Scientist: The target is a helix-turn-helix transcriptional regulator from Morganella morganii, with the sequence MSLNQSDRMSLNKSAGALIRDLRKKKKISGEVLAGFVGVTQQQISRYERGETELTLGKLQEIAGFLGLSFWQFTDLLYSYHIKYINKK

The starting nanobody, numbered sequentially like the target, is QVQLQESGGGLVQAGGSLRLSCAASGSTDNIFVMGWYRQAPGKEREFVAGILALRTTDYADSVKGRFTISRDNDTVYLQMNSLKPEDTAVYYCAAGDLQLGYRPEDMAYWGQGTQVTVSS

Predicted starting complex, target first:
């Protein structure tokens, strides 16, 4: 097995999908999240679809808005990503 | 579907310890939350301990410091130390998909329960 660009894109997609799922469960619109983060709603959508990479600082900011410490978010992301890539 | 199988219940004297196990099988891909609940006769089912991912845990105040929840993949454990007669109940394992709470009505799957009896 070799790691490549698509493996990095897979983690990026997992992070975005997790952000979206958590946002929806808290009934927060993409507009509200965008306002907090200081970006456009379109940019939030790109983050959530994994089309743009997130820095660690941005992840911490978003996780905090969603009510999670950075480490709680990363624990959840690890579990989420493992299930995502091990589907099949 | 997901099936949950509890084990480890039994009779123990006050001050003793027990370790409960719960293995999830079937279509477990979307299980993120697992937890333990208990129900004493004539009372409502109550939350005991929960684990969100692999390490994010929460506990009822009545068991904090005495009980420890842990998880290895789709198997969750409850280590119960310093047991008291008021811990006597049927203990249930439950599992849910991605969620940020442990309300019983939000848990999608339930085990059949295992009896824990603590004698004085």
């Amino acid at each position: 097995m070799s790691l490549n660009q698509s493996d990095r894109m897979s983690l990026n997609k997992s992070a975005g999908a997790l952000i979206r799922d958590l946002r929806k469960k808290k009934k927060i619109s993409g507009e509200v999240l965008a306002g907090f983060v200081g970006v456009t709603q379109q940019q939030i959508s790109r983050y959530e679809r994994g089309e743009t990479e997130l820095t660690l600082g941005k992840l911490q900011e978003i996780a905090g808005f969603l009510g999670l410490s950075f480490w709680q978010f990363t624990d959840l992301l690890y579990s989420y990503h493992i299930k995502y890539i091990n589907k099949k | 579907q997901v099936q949950l199988q509890e084990s480890g219940g039994g009779l123990v004297q006050a001050g003793g310890s027990l370790r409960l196990s719960c293995a999830a099988s079937g279509s477990t891909d979307n299980i993120f939350v697992m937890g333990w609940y208990r129900q004493a006769p004539g009372k409502e089912r109550e939350f005991v301990a929960g684990i969100l991912a692999l390490r994010t845990t929460d506990y009822a105040d009545s068991v904090k410091g005495r009980f420890t929840i842990s998880r290895d993949n789709d198997t969750v454990y409850l280590q119960m130390n310093s047991l008291k007669p008021e811990d006597t109940a049927v203990y249930y394992c439950a599992a849910g998909d991605l969620q940020l709470g442990y309300r019983p009505e939000d848990m999608a799957y339930w085990g059949q329960g295992t009896q824990v009896t603590v004698s004085s």

Colleague: All structures and binding outcomes here are computed, not measured.

Scientist: The first candidate combines F32L in CDR1 with A53G in CDR2. The binder's Phe32 rests against the target's Ser79, Tyr80 and Lys83, and its Ala53 against Asp75 and Leu76. What happens?

Colleague: Computed binding goes up sharply, making this the baseline. Leu32 packs against the target's Leu76 and Tyr80, while Gly53 only grazes the surface. The binder's Asp29 gains a salt bridge to Lys87 and its Asn30 a hydrogen bond to Tyr80, though its Thr56 stops hydrogen bonding to Asp75. Smaller side chains may let the loops settle better, but neither substitution can be credited alone.

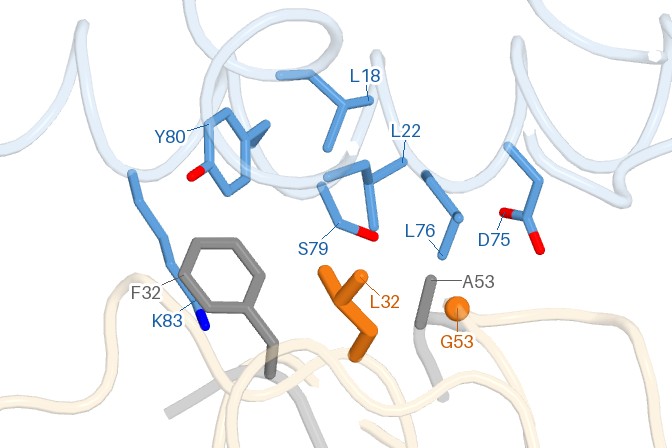
F32L and A53G near the target's Asp75, Leu76 and Tyr80, with old side chains gray, new ones orange and target residues blue. These views use one predicted model apiece and draw its polar contacts as dashes; a bond that most other predictions lack is treated as absent in the text.

Scientist: What about D29Y in CDR1, replacing the aspartate that pairs with the target's Lys87?

Colleague: Computed binding is essentially unchanged, so the baseline stays. Tyr29 merely brushes the target's Tyr80, Lys83 and Lys87, and the binder's Asn30 and Leu32 lose their contacts with Tyr80. The salt bridge seems dispensable.

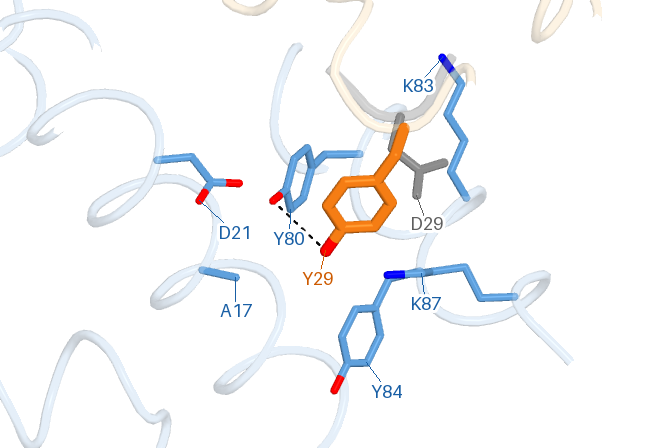
D29Y beside the target's Tyr80, Lys83, Tyr84 and Lys87.

Scientist: Next come R55I in CDR2 and Y102F in CDR3. Arg55 lies against the target's Asp75 and hydrogen bonds to it through the backbone, while Tyr102 has no lasting target contact.

Colleague: This is expected to be a stronger binder, and both substitutions join the baseline. Ile55 keeps the same contacts, Phe102 stays off the target, and the binder's Leu52 now reaches Gln72. Position 55 apparently needs no positive charge, since a backbone bond can survive a side-chain swap. The contacts don't reveal which substitution helps.

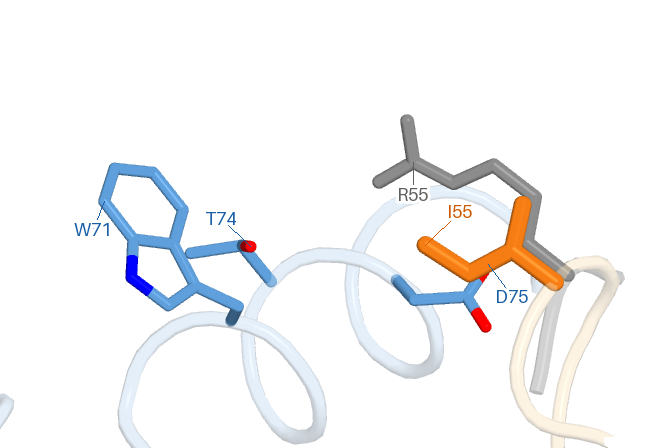
R55I near the target's Trp71, Thr74 and Asp75.

Scientist: And L54T with L100N? In CDR2, Leu54 touches the target's Tyr78 and makes a backbone hydrogen bond to Asp75. In CDR3, Leu100 sits against the target's Leu22 and Leu68.

Colleague: Computed binding goes down steeply, and the pair is dropped. No reliable bound arrangement emerges, so I can't describe new contacts. Putting polar asparagine against leucines is a plausible cost, but the threonine could also be responsible.

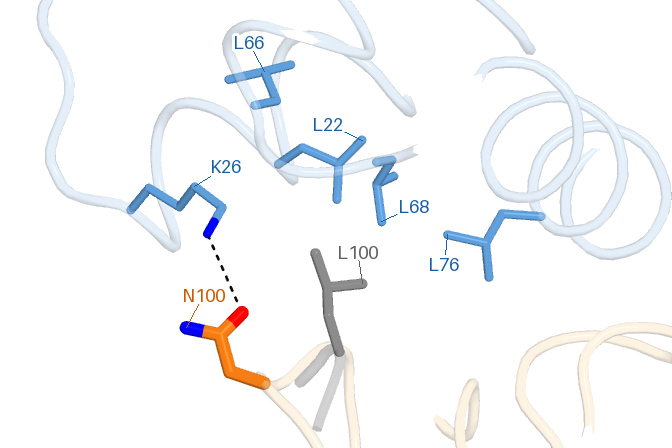
The L100N site, with the target's Leu22, Leu66, Leu68 and Leu76.

Scientist: How does G53K fare? The binder's Gly53 makes only glancing contact with the target's Asp75 and Leu76.

Colleague: It is expected to be a far weaker binder, and the prediction can't place it on the target with confidence. Glycine stays. A nearby aspartate might seem to invite lysine, but there is probably no room for it.

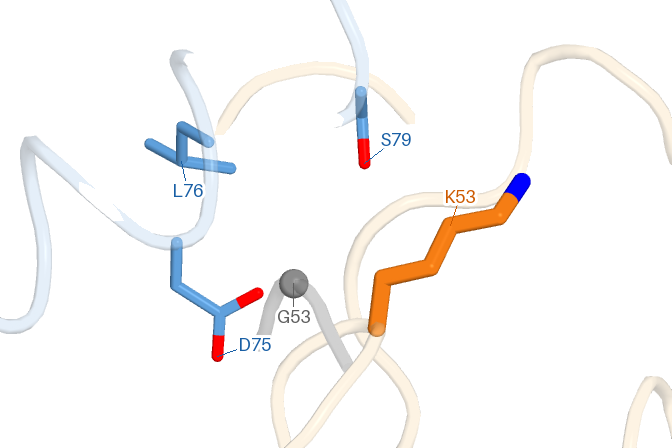
The G53K site, with the target's Asp75, Leu76 and Ser79.

Scientist: Now take I55F with Q99F. Ile55 has its packing and backbone bond with the target's Asp75, and Gln99 in CDR3 just skims Lys25.

Colleague: Computed binding goes down a long way, so neither is kept. Phe55 adds contact with the target's Tyr78, and Phe99 reaches Leu68. However, the binder's Leu100 loses both Leu22 and Leu68, so the new rings may be displacing packing that matters more.

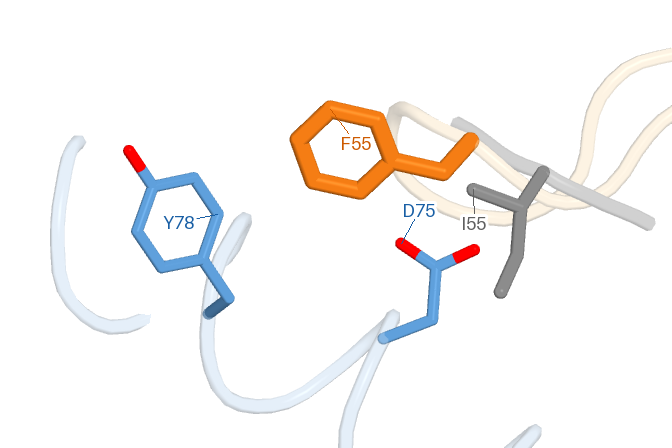
I55F beside the target's Asp75 and Tyr78.

Scientist: What does G53S do, putting a small polar side chain where glycine skims the target's Asp75 and Leu76?

Colleague: The baseline keeps glycine, because serine is expected to make a much weaker binder. Ser53 hydrogen bonds to the target's Asp75 and Ser79, yet in CDR1 the binder's Thr28, Asp29 and Asn30 lose their polar links to Lys83, Lys87 and Tyr80. Taken with the lysine result, this suggests that added bulk here disturbs how the whole nanobody sits.

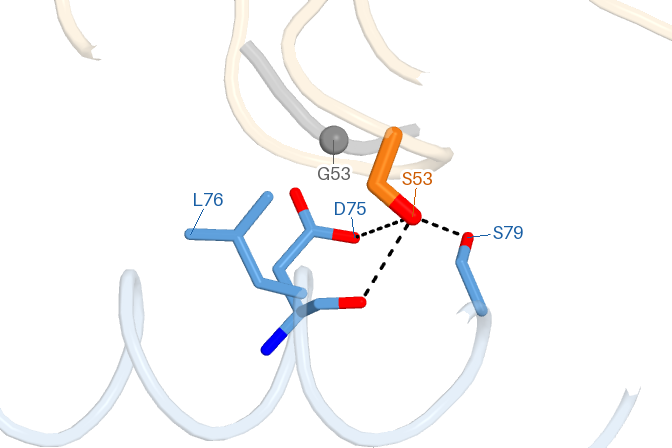
G53S among the target's Asp75, Leu76 and Ser79.

Scientist: Then T28P in CDR1, where the backbone of Thr28 hydrogen bonds to the target's Lys83?

Colleague: Computed binding goes down heavily, and threonine stays. Pro28 hardly touches Lys83, and the bond is gone. Farther away, the binder's Asp97 loses its backbone bond to Lys25 and its Leu100 comes off Leu22. Proline restricts the backbone, which may reshape the loop and shift the binder.

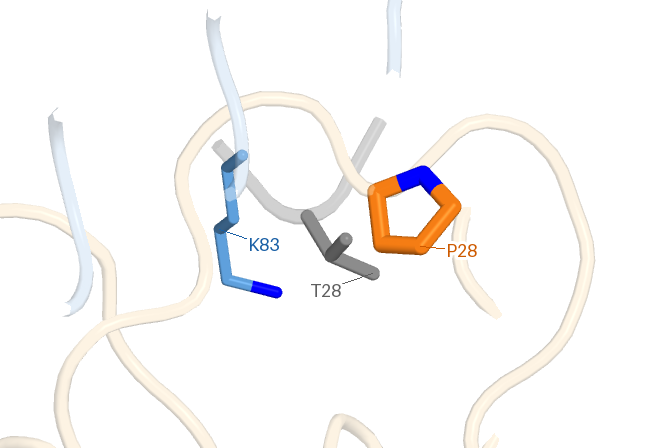
T28P next to the target's Lys83.

Scientist: Suppose we pair T28S with L54P. Thr28 has that backbone bond to the target's Lys83, while Leu54 has one to Asp75 and also touches Tyr78.

Colleague: That candidate is expected to be a far weaker binder and is set aside. It has no dependable modelled position on the target. Proline lacks a backbone NH and could disrupt the approach to Asp75, though the serine's share is unknown.

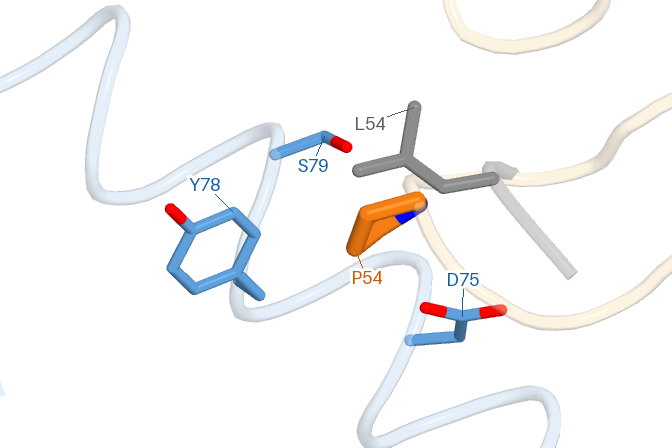
The L54P site, with the target's Asp75, Tyr78 and Ser79.

Scientist: What about L98F and L100K in CDR3? Leu98 lies along the target's Asp21 and Lys25, and Leu100 against Leu22 and Leu68.

Colleague: Computed binding goes down sharply, so both leucines remain. Phe98 lands elsewhere, on the target's Leu68 and Gln72, while Lys100 finds no stable contact and the binder's Asp97 loses its bond to Lys25. The binder appears to reposition. A charge is a poor match for a leucine patch, but the larger ring could contribute too.

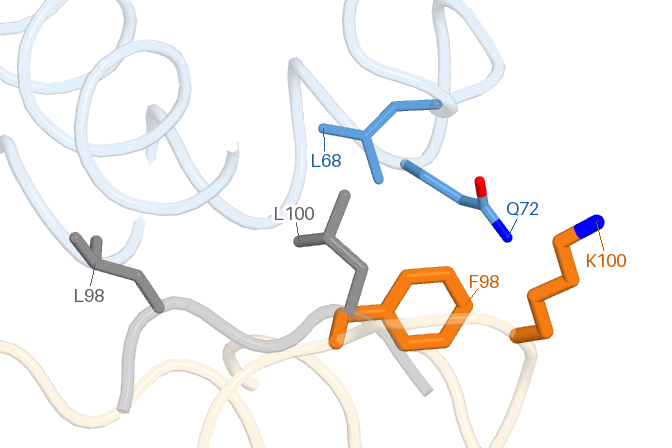
L98F and L100K near the target's Leu68 and Gln72, with the old binder laid onto the new pose.

Scientist: Next are T56Y and D97Y. Thr56 in CDR2 lightly touches the target's Gln72 and Asp75, and Asp97 in CDR3 bonds to Lys25 through its backbone.

Colleague: The result is expected to be a much weaker binder, so the baseline holds. The bound structure is too uncertain to interpret. Either tyrosine might crowd the interface, and losing a negative charge near the target's Lys25 may also matter.

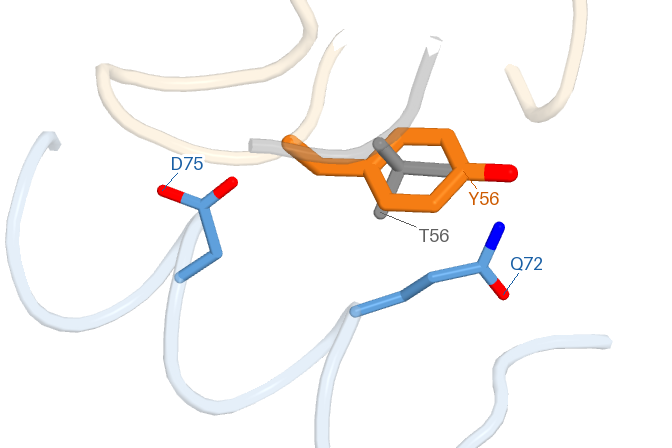
The T56Y site, with the target's Gln72 and Asp75.

Scientist: And D29L, again replacing the binder's salt bridge to the target's Lys87?

Colleague: Computed binding goes up, and this becomes the baseline. Leu29 nestles against the target's Tyr80, Lys83, Tyr84 and Lys87. Tyrosine rings and the hydrocarbon stems of lysines can form a greasy surface, and covering it probably outweighs an exposed salt bridge. The gain comes even though the binder's Asn30 and Leu32 let go of Tyr80, and its Leu52 of Gln72.

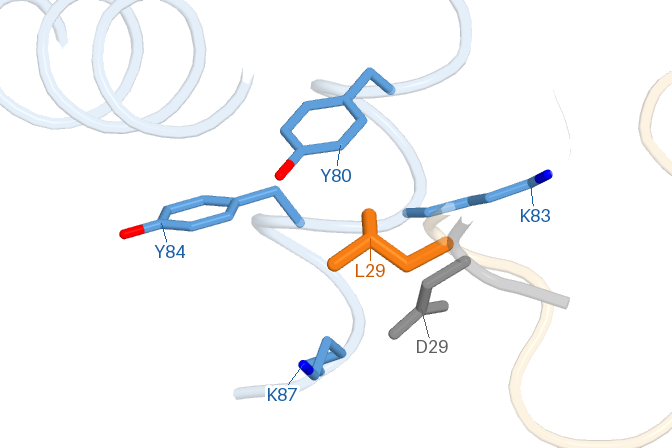
D29L among the target's Tyr80, Lys83, Tyr84 and Lys87.

Scientist: How about L29I with L52F? Leu29 covers that tyrosine and lysine patch, and Leu52 in CDR2 meets the target's Leu76.

Colleague: This one is expected to be a weaker binder and isn't carried forward. Ile29 keeps most of the patch but misses Lys87, while Phe52 extends to the target's Leu68 and Gln72. Isoleucine's earlier branch may fit less well, or the ring may crowd its surroundings.

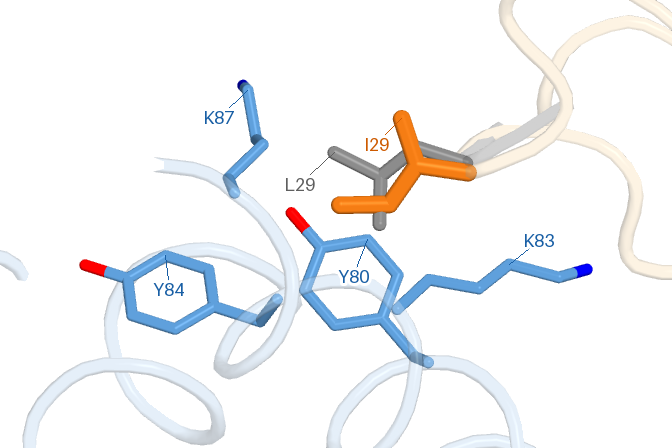
L29I with the target's Tyr80, Lys83, Tyr84 and Lys87.

Scientist: What if L29D accompanies L54I? Leu29 packs on the same patch, and Leu54 now offers just its backbone bond to the target's Asp75.

Colleague: Computed binding goes down, leaving the baseline in place. Asp29 recovers the salt bridge to the target's Lys87 but gives up the packing, and Ile54 keeps the backbone bond. Reversing the earlier gain at position 29 could explain the drop, so this says little about isoleucine.

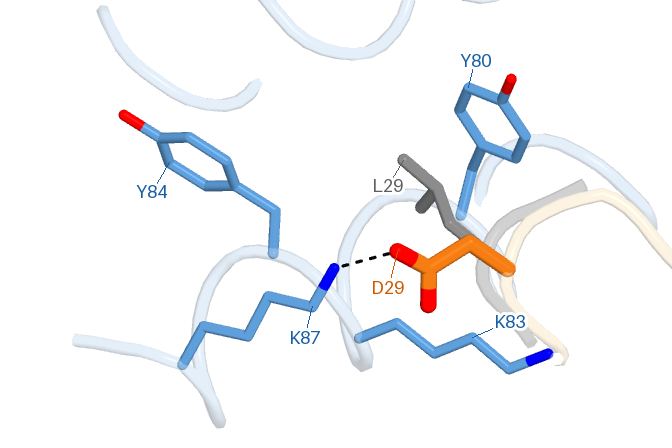
L29D facing the target's Tyr80, Lys83, Tyr84 and Lys87.

Scientist: Consider L54Y with L98N. Leu54 has its backbone bond to the target's Asp75, and Leu98 rests on Asp21 and Lys25.

Colleague: They are expected to give a far weaker binder, and both are discarded. Tyr54 keeps the bond and adds packing on the target's Tyr78 and Ser79, but Asn98 scarcely reaches Lys25. The binder's Leu32 also loses Leu76, and its Leu100 loses Leu22. The lost hydrophobic contact probably outweighs what the tyrosine adds.

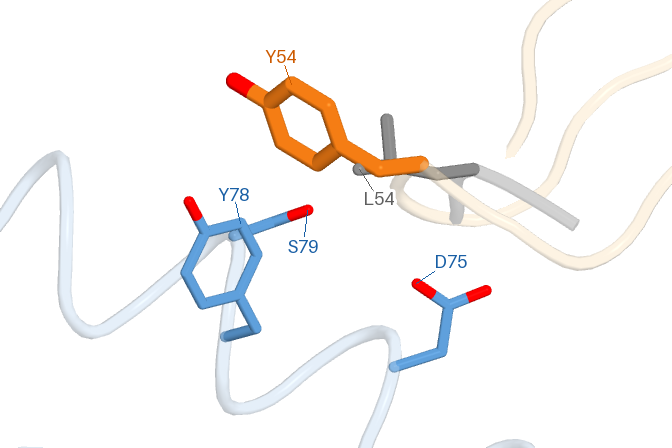
L54Y beside the target's Asp75, Tyr78 and Ser79.

Scientist: What does L29F do by itself, where leucine contacts the target's Tyr80, Lys83, Tyr84 and Lys87?

Colleague: Computed binding goes down, so leucine stays. Phe29 touches the same residues, and the binder's Leu32 even regains Tyr80, so the contacts don't explain the loss. Since tyrosine brought no gain over aspartate either, the patch may suit leucine's shape better than a flat ring.

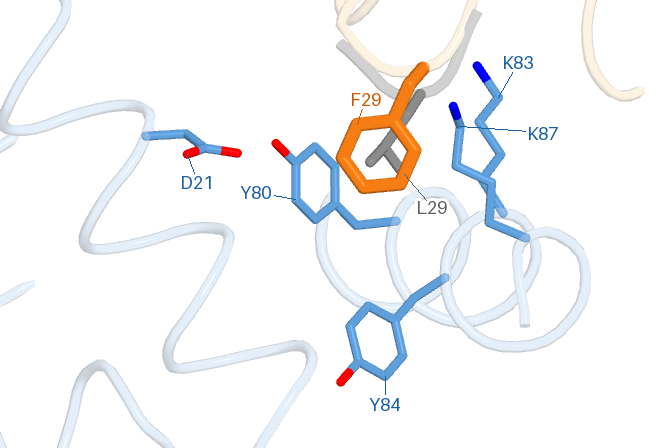
L29F near the target's Tyr80, Lys83, Tyr84 and Lys87.

Scientist: And L54I with D97W? The backbones of Leu54 and Asp97 hydrogen bond to the target's Asp75 and Lys25, respectively.

Colleague: Computed binding goes down greatly, and the baseline stands. Ile54 retains its bond and touches the target's Tyr78. Trp97 leans on Asp21 without the bond to Lys25, and the binder's Leu29 slips off Tyr80. The earlier candidate with L54I fell less far, which casts suspicion on the bulky tryptophan without isolating it.

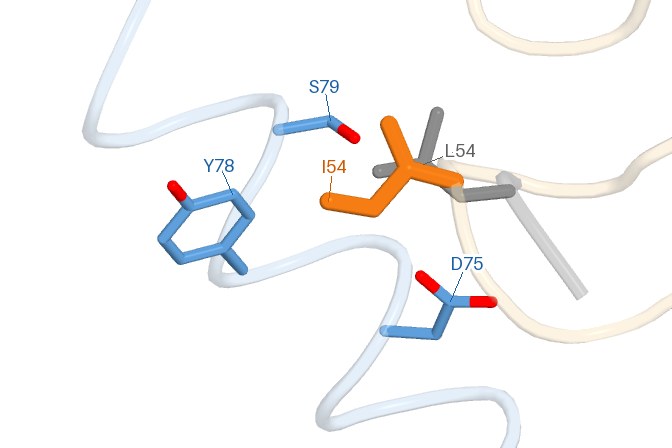
L54I with the target's Asp75, Tyr78 and Ser79.

Scientist: Which design comes out best overall?

Colleague: The one carrying D29L, F32L, A53G, R55I and Y102F. It has a confidently predicted interface and is expected to be a far stronger binder than the start. Its sequence is QVQLQESGGGLVQAGGSLRLSCAASGSTLNILVMGWYRQAPGKEREFVAGILGLITTDYADSVKGRFTISRDNDTVYLQMNSLKPEDTAVYYCAAGDLQLGFRPEDMAYWGQGTQVTVSS

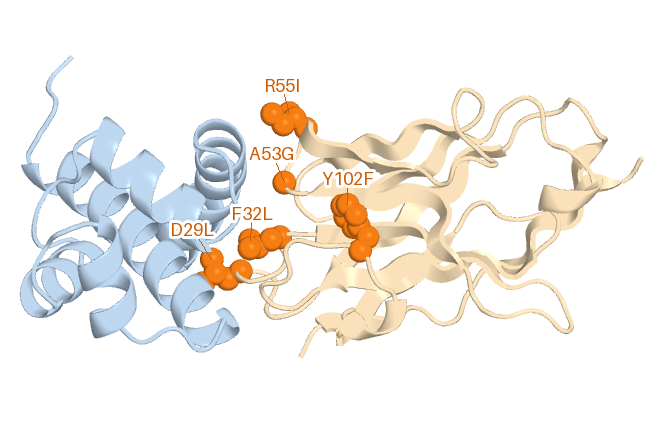
The final complex, with the target pale blue, the binder pale orange and side chains that differ from the start as orange spheres.

Scientist: So what does this target want from a binder?

Colleague: The predictions favor aliphatic packing held in place by backbone hydrogen bonds. The clearest preference is for leucine at binder position 29, against the target's Tyr80, Lys83, Tyr84 and Lys87. The binder's Leu32 and Leu52 cover Leu76, its Leu98 lies along Asp21 and Lys25, and its Leu100 meets Leu22 and Leu68, although these were only changed in pairs.

They also favor glycine at binder position 53 and keeping the backbone bonds from Thr28 to the target's Lys83, from Leu54 and Ile55 to Asp75, and from Asp97 to Lys25. The binder's framework Asp74 retains a salt bridge to Lys83.

The things to avoid are serine or lysine at binder position 53 and proline at 28. Paired substitutions also argue against proline at 54, polar replacements for the CDR3 leucines, and added aromatic bulk at the interface. A new contact seems worthwhile only if the other loops stay seated.